The starting design was a 115-residue nanobody set against a largely β-stranded surface of its target, a SmpA/OmlA domain-containing lipoprotein from Desulfobulbaceae.

Target: MRLQYPLRRRLLPLLCGLMLAGCVSAGKDFNVHMVPHIKLHQTTRAQIEQMFGPPWRTGVEDGRQTWSYGTYKYGVSDTLSRDLVVRFDADGTVASYTFNSNYPEDKQL

Starting nanobody: QLQLVESGGGLVQAGGSMRLSCAASRNIDRYIMGWHRQAPGKQRELVAKILFDLKFYADSVKGRFTISRDNTKNTVYLQMNSLKVEDTAVYYCAAHIPSNDDYYWGQGTQVTVSS

This is the structural model for those sequences.
Amino acid sequence: MRLQYPLRRRLLPLLCGLMLAGCVSAGKDFNVHMVPHIKLHQTTRAQIEQMFGPPWRTGVEDGRQTWSYGTYKYGVSDTLSRDLVVRFDADGTVASYTFNSNYPEDKQL
Amino acid sequence: QLQLVESGGGLVQAGGSMRLSCAASRNIDRYIMGWHRQAPGKQRELVAKILFDLKFYADSVKGRFTISRDNTKNTVYLQMNSLKVEDTAVYYCAAHIPSNDDYYWGQGTQVTVSS
């Protein structure tokens, strides 16, 4: 879906709270508090699904299967986002993951 | 390191169309990709940006320009229709991840619209 925000021309982009009410969202909420519980080379694909639910996107990166989770609130001048990409070894355990967030409460993770 | 190379610029008559391309050196699937432009003596301004299927446009180009991407080719496009003389500028491709304001920039491509 494609969205346009012409109201942004009025300098209201500075008001993140108001813009969040009018921003477009992509992805799906996921339990970010479980991210520190991922154990490399131990946590399985089934456990990842138990922790975060079905992946929002799947893919392949450097020959490894990936599962992605993300929440994106996308405005003209700013984006509020958190995402997690989990990469699996051939044996079905987590090889690595990347978590990116600009939510202030996520800095403790 | 993400490298961006723009192409497709040139001279076009007012009312005409042009398509810009931006080739990225790596996968751009989770990047906010954008087009910015700078006319001589003016500040660089956002023209359009895209994240996944979400698109935003500057008011001055809305309805005339379309941003799109092809992740299999790591390429972003700007289709420019109904071009006006005031669209004359150097057009830059930009990329950043959504949670970060560290931008990667291309070298730019000149678009000149003649009356």

All structures and binding outcomes here were predicted, not measured. Numbering runs sequentially along each chain and follows no antibody scheme.

In CDR1, Asp29 and Arg30 formed salt bridges with target Arg57 and Glu61, and Ile32 touched target Tyr74 and Thr79. From CDR2, Lys49, Leu51, Leu54 and Phe56 gathered around the target's Tyr74–Val76 segment, while Phe52 lay against target Trp56, Arg57 and Tyr72. CDR3 placed Pro98 on target Tyr72 and Ser99 beside target Ser81. Each mutant was built on, and compared with, the best design so far, called the baseline.

## Mutant 1: F52L, Y57F

With F52L and Y57F, the nanobody ranked far below the baseline in predicted binding. Binder Phe52 had rested on target Trp56, Arg57 and Tyr72, flat groups that suit an aromatic partner, whereas binder Tyr57 had no consistent contact. Losing the ring at 52 was the likelier cause, but the mutant could not be placed reliably and the mutations were not separated.

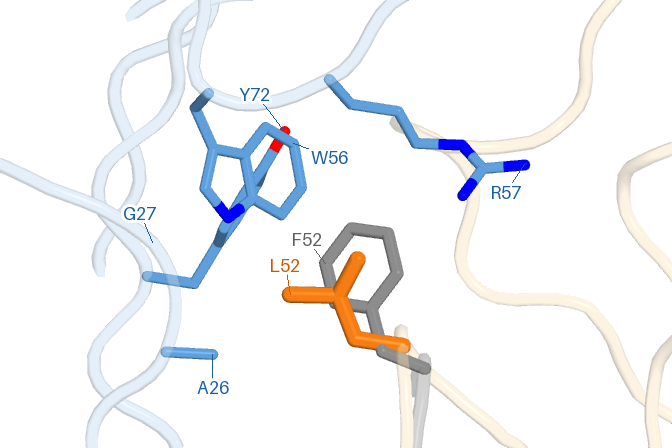
F52L near target Trp56, Arg57 and Tyr72, with the old side chain gray, the new one orange and target residues blue. The close-ups each come from a single predicted structure, whose polar contacts are dashed; the discussion ignores those that don't recur across predictions.

## Mutant 2: F52Y, L54K

The computed effect of F52Y and L54K on binding was severely detrimental. One added a hydroxyl to the ring facing target Trp56, Arg57 and Tyr72, and the other put a charge where leucine had met target Val24 and Tyr74. Either polar group could have been costly to bury, though no dependable complex emerged to show it.

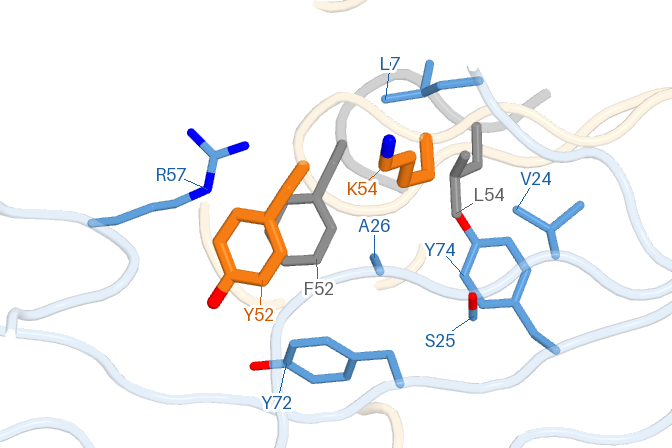
F52Y and L54K with target Val24, Arg57, Tyr72 and Tyr74.

## Mutant 3: L54M

Introduced alone, L54M improved predicted binding and was carried forward. Methionine kept leucine's contacts with target Val24 and Tyr74 and also reached Ala26. In this background, the longer, flexible side chain probably fitted that nonpolar patch better.

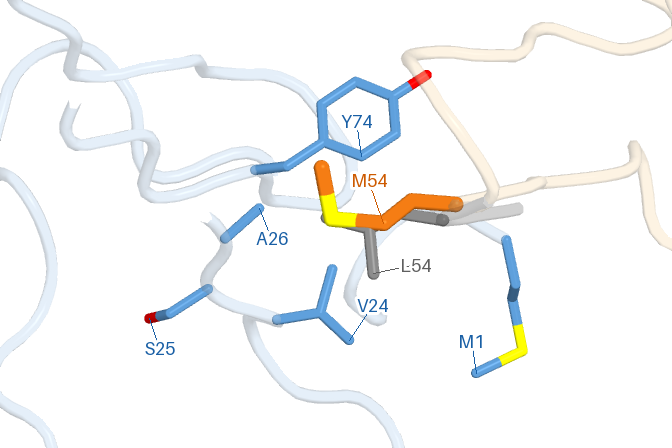
L54M beside target Val24, Ala26 and Tyr74.

## Mutant 4: D29Q, S99T

After D29Q and S99T, the expected affinity was much lower. Glutamine removed the charge that had paired with target Arg57. Threonine added a methyl where binder Ser99 had made a backbone hydrogen bond to target Ser81 and touched target Asn100, Ser101 and Asn102. The lost charge was a reasonable suspect, but the binding geometry was too uncertain to assign blame.

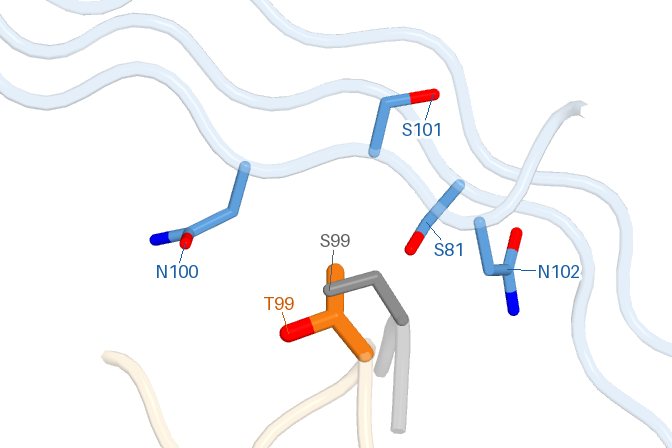
S99T near target Ser81, Asn100, Ser101 and Asn102.

## Mutant 5: K55P, F56L

The mutant carrying K55P and F56L was predicted to bind more tightly and became the baseline. Binder Leu56 covered target Tyr74, Gly75 and Val76 as phenylalanine had, and position 55 made no lasting contact before or after. Nearby, binder Leu51 and Met54 gained backbone hydrogen bonds to target Tyr74. Proline's rigidity, leucine's smaller size or both may have helped the CDR2 main chain settle against that strand.

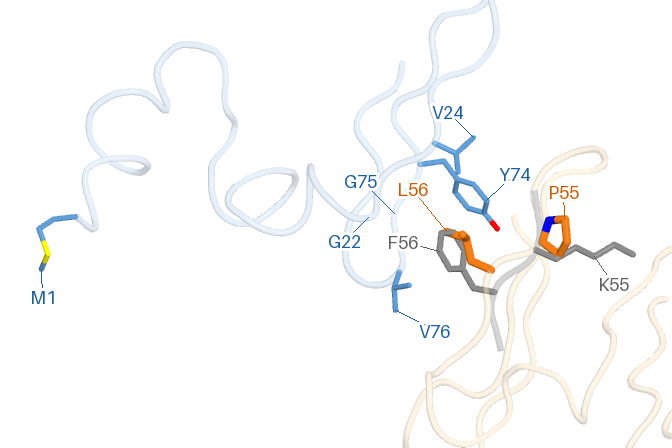
K55P and F56L with target Val24, Tyr74, Gly75 and Val76.

## Mutant 6: L56V, P98A

L56V with P98A put the nanobody far below the baseline as a predicted binder. Both smaller residues kept their partners, with Ala98 on target Tyr72 and Val56 on target Tyr74–Val76 and now Val24 too. Elsewhere, binder Ile32 left target Tyr74 and Thr79, and binder Lys49 traded its backbone hydrogen bond to Tyr74 for a bond to Thr79. This suggested that trimming the side chains had shifted how the nanobody sat.

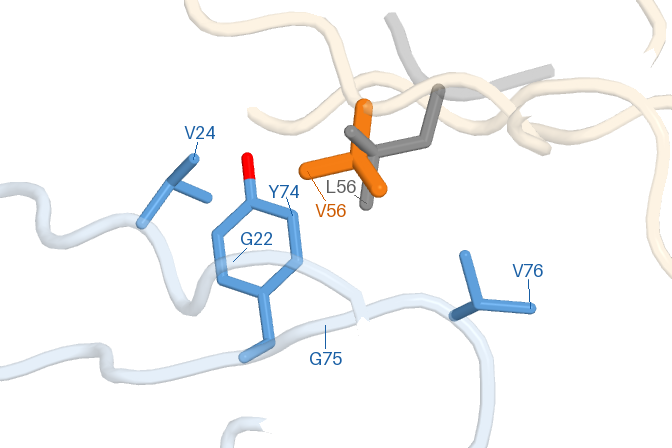
L56V against target Val24, Tyr74, Gly75 and Val76.

## Mutant 7: K49Y, L51T

The modelled effect of K49Y and L51T on binding was strongly unfavorable, and no credible pose remained. Binder Lys49 had lain along target Tyr74 and Val76 and hydrogen-bonded to the backbone of Gly75 and Val76, a dual role that a rigid tyrosine would probably struggle to fill. Threonine also offered less nonpolar surface than binder Leu51 had presented to target Tyr72 and Tyr74.

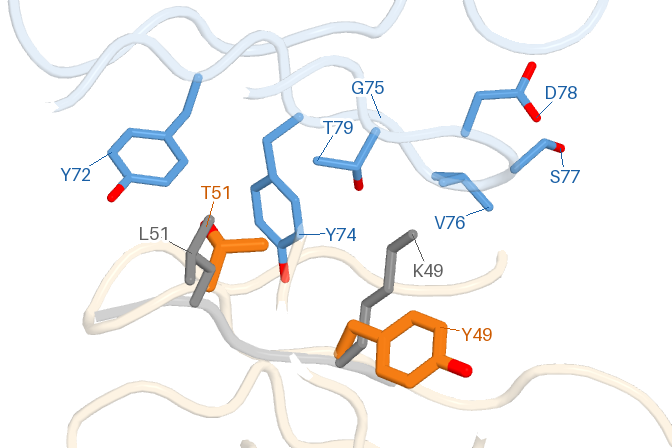
K49Y and L51T, laid onto the earlier design's pose, near target Tyr72, Tyr74, Gly75 and Val76.

## Mutant 8: S99T, N100S

Introduced together, S99T and N100S greatly impaired predicted binding. Binder Thr99 still touched target Ser81, Asn100 and Ser101 but lost Asn102, and the backbone hydrogen bond to Ser81 passed to binder Pro98. The binder's own residue 100 had no stable contact in either form. Binder Leu56 gained target Val24, but Arg30 lost target Val85, Ile32 lost target Tyr74, and Lys49 lost its backbone bond to that tyrosine. These scattered changes pointed to no single cause.

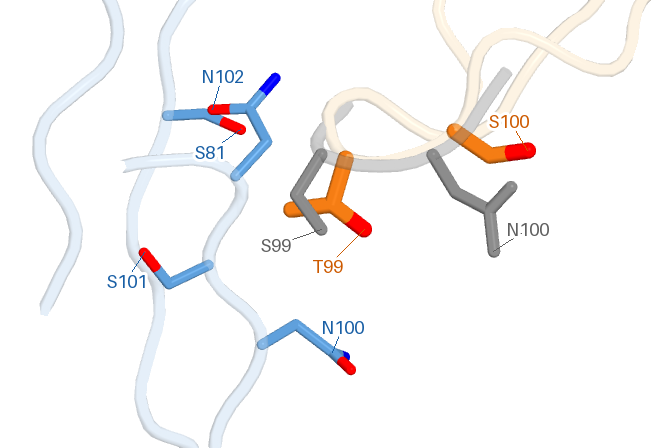
Binder S99T and N100S opposite target Ser81, Asn100, Ser101 and Asn102.

## Mutant 9: I97Y, N100S

After I97Y and N100S, the computed affinity was higher, and both mutations were kept. Binder Ile97 had only grazed target Asn100. Tyrosine packed against target Asn100 and Asp83 and hydrogen-bonded to the latter, whose carboxylate is a good acceptor for a phenolic hydroxyl. Binder residue 100 still had no regular partner, so tyrosine was the more plausible contributor, although it was not tested alone.

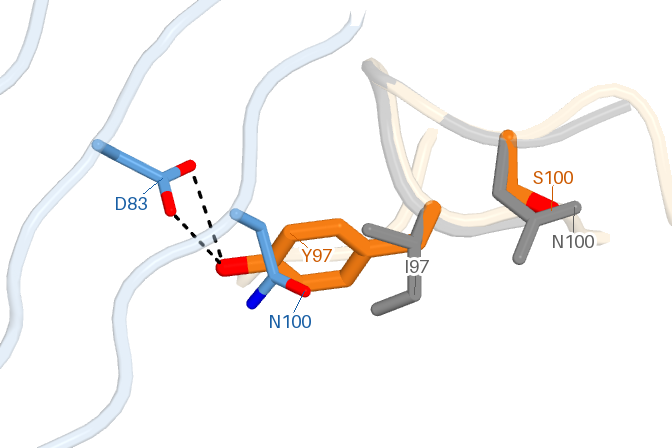
Binder I97Y and N100S with target Asp83 and Asn100.

## Mutant 10: D29W, Y97G

The mutant with D29W and Y97G was predicted to bind far more loosely, and its placement was unreliable. Tryptophan could not replace the salt bridge to target Arg57, and glycine had no side chain to offer target Asp83 and Asn100. Either loss might have accounted for the fall.

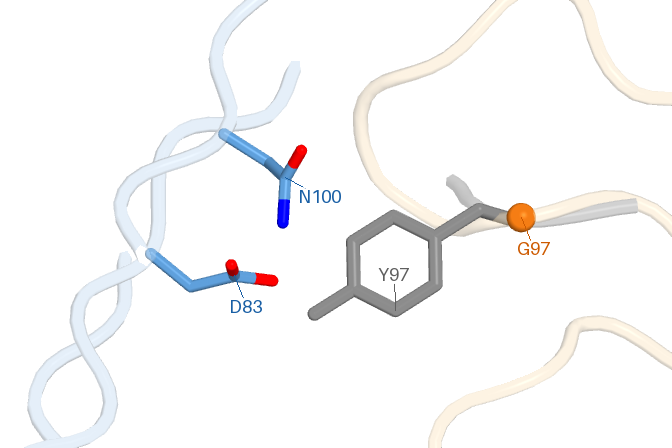
Y97G, laid onto the earlier design's pose, near target Asp83 and Asn100.

## Mutant 11: M54S, S99T

With M54S and S99T, predicted binding was about level with the baseline, which stayed in place. Binder Ser54 kept the backbone hydrogen bond to target Tyr74 but gave up methionine's packing, while binder Leu56 picked up target Val24. Binder Thr99 again lost the bond to target Ser81 and the contact with Asn102. Binder Ile32 left target Tyr74 and Thr79, and binder Lys49 lost its backbone bond to Tyr74. The contacts did not explain why this cost so little, but S99T was evidently tolerable in some combinations.

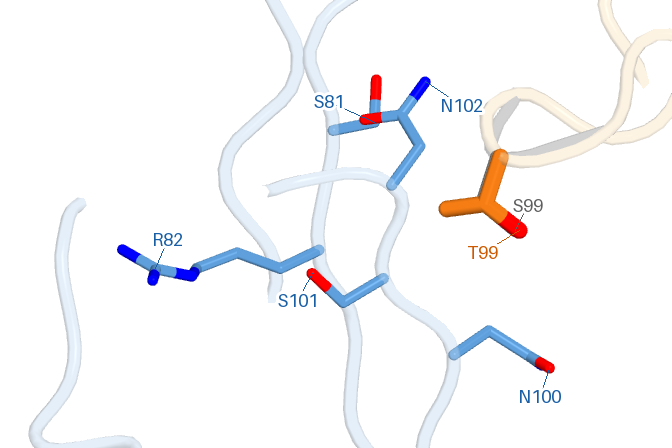
S99T near target Ser81 and Asn100–Asn102, with the old binder laid onto the new pose.

## Mutant 12: K49R, L56F

The effect of K49R and L56F on computed binding was sharply detrimental. Binder Arg49 still reached target Tyr74 and Gly75 and added a hydrogen bond to Thr79, but lost Val76 and the backbone bond to Tyr74. Binder Phe56 spread onto target Gly22 and Val24 as Met54 came off that valine. Target Tyr74 also lost its contact with binder Ile32 and its backbone bond with binder Ile50. The larger side chains may have crowded CDR2 out of its close fit.

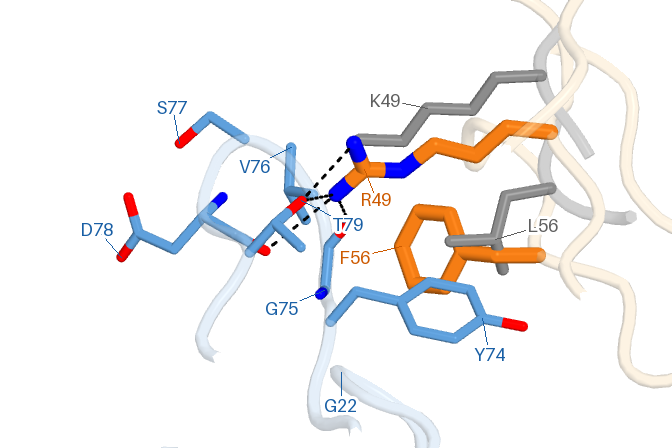
K49R and L56F around target Gly22, Tyr74, Gly75, Val76 and Thr79.

## Mutant 13: I32L, M54N

When introduced into the baseline, I32L and M54N improved modelled binding, and both were carried forward. Binder Leu32 touched target Tyr74 but not Thr79. Binder Asn54 kept only the backbone hydrogen bond to Tyr74, and binder Leu56 took over target Val24. Binder Lys49, Ile50 and Leu51 lost their backbone bonds to Tyr74. These changes, mostly losses, did not account for the gain, and neither mutation could be credited alone.

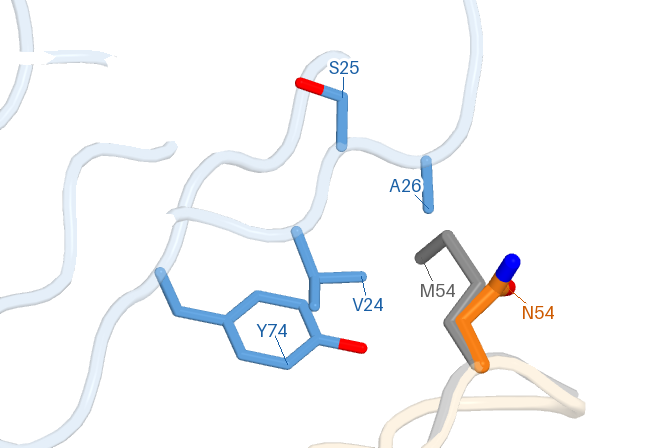
M54N near target Val24, Ala26 and Tyr74, with the old binder laid onto the new pose.

## Mutant 14: L32I, L51W

After L32I and L51W, the predicted affinity was far lower, with no well-defined complex. Both leucines had contacted target Tyr74, and binder Leu51 had also met target Tyr72. Since earlier baselines had accommodated isoleucine at 32, the likelier problem was fitting tryptophan against those tyrosines.

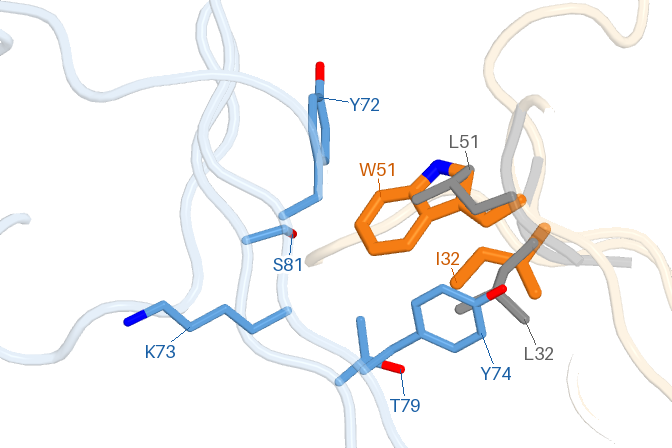
L32I and L51W beside target Tyr72, Tyr74 and Thr79.

## Mutant 15: D29E, N54S

The mutant bearing D29E and N54S was expected to bind much like the baseline and was not adopted. Binder Glu29 preserved the salt bridge to target Arg57, and binder Ser54 preserved the backbone hydrogen bond to target Tyr74. At 29, charge seemed to matter more than side-chain length.

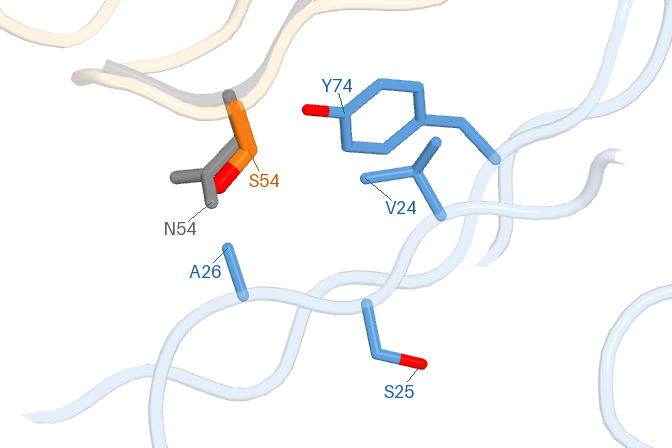
N54S beside target Val24, Ala26 and Tyr74.

## Mutant 16: N54I, Y97F

With N54I and Y97F, the nanobody ranked below the baseline in predicted binding. Binder Ile54 kept its backbone bond and gained target Val24 and Ala26, although binder Leu56 lost Val24. Binder Phe97, lacking the hydroxyl, no longer held target Asp83 or Asn100. This suggested that the hydrogen bond had anchored the ring, though a cost from isoleucine could not be excluded.

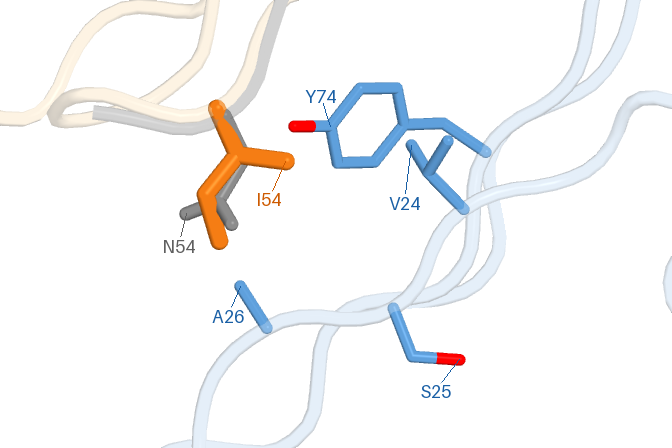
N54I facing target Val24, Ala26 and Tyr74.

## Mutant 17: N54V

The computed effect of N54V on binding was about neutral, and asparagine stayed. Valine retained the backbone hydrogen bond to target Tyr74 and added packing against Val24 and Tyr74. With binder Leu56 already covering both in the baseline, extra nonpolar surface may have had little to add.

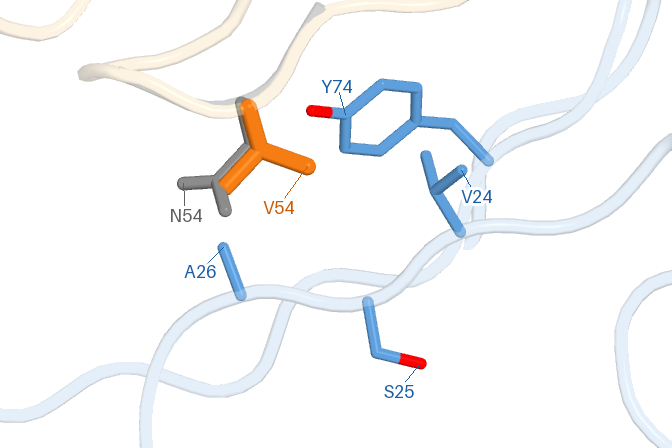
N54V next to target Val24, Ala26 and Tyr74.

## The final design and the target's preferences

The best design was mutant 13, which carried I32L, L54N, K55P, F56L, I97Y and N100S. It had a confidently modelled interface and ranked far above the start in predicted binding.

Final nanobody: QLQLVESGGGLVQAGGSMRLSCAASRNIDRYLMGWHRQAPGKQRELVAKILFDNPLYADSVKGRFTISRDNTKNTVYLQMNSLKVEDTAVYYCAAHYPSSDDYYWGQGTQVTVSS

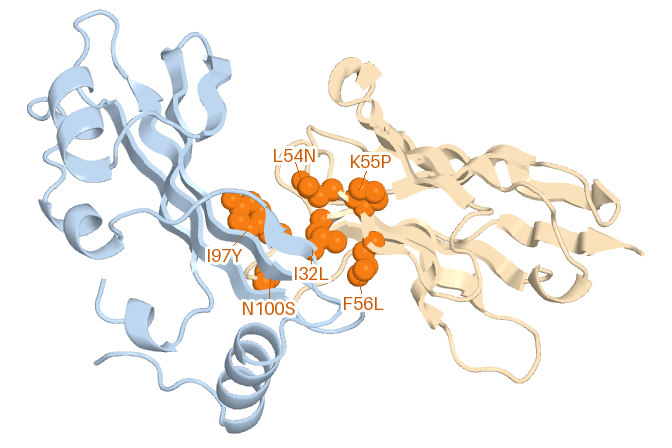
The final complex, with the target pale blue, the binder pale orange and side chains that differ from the start as orange spheres.

The predictions favored a binder that enclosed target Tyr74 and its neighbors with medium-sized nonpolar side chains, here leucines at 32, 51 and 56, with Lys49 bonding to the adjoining target loop. Around that core they favored Phe52 against target Trp56, Arg57 and Tyr72, an acid at 29 for target Arg57, and Tyr97 for target Asp83. Binder Pro98 and Ser99 completed the contact surface, and Pro55 may have shaped CDR2. Position 54 was permissive, keeping its backbone bond with polar and nonpolar side chains alike.

The predictions disfavored mutants that enlarged 49 or 51, replaced Phe52, removed the charge at 29 or the hydroxyl at 97, or trimmed 56 and 98 together. Those changes all came in pairs, so the advice for each single position remained an inference.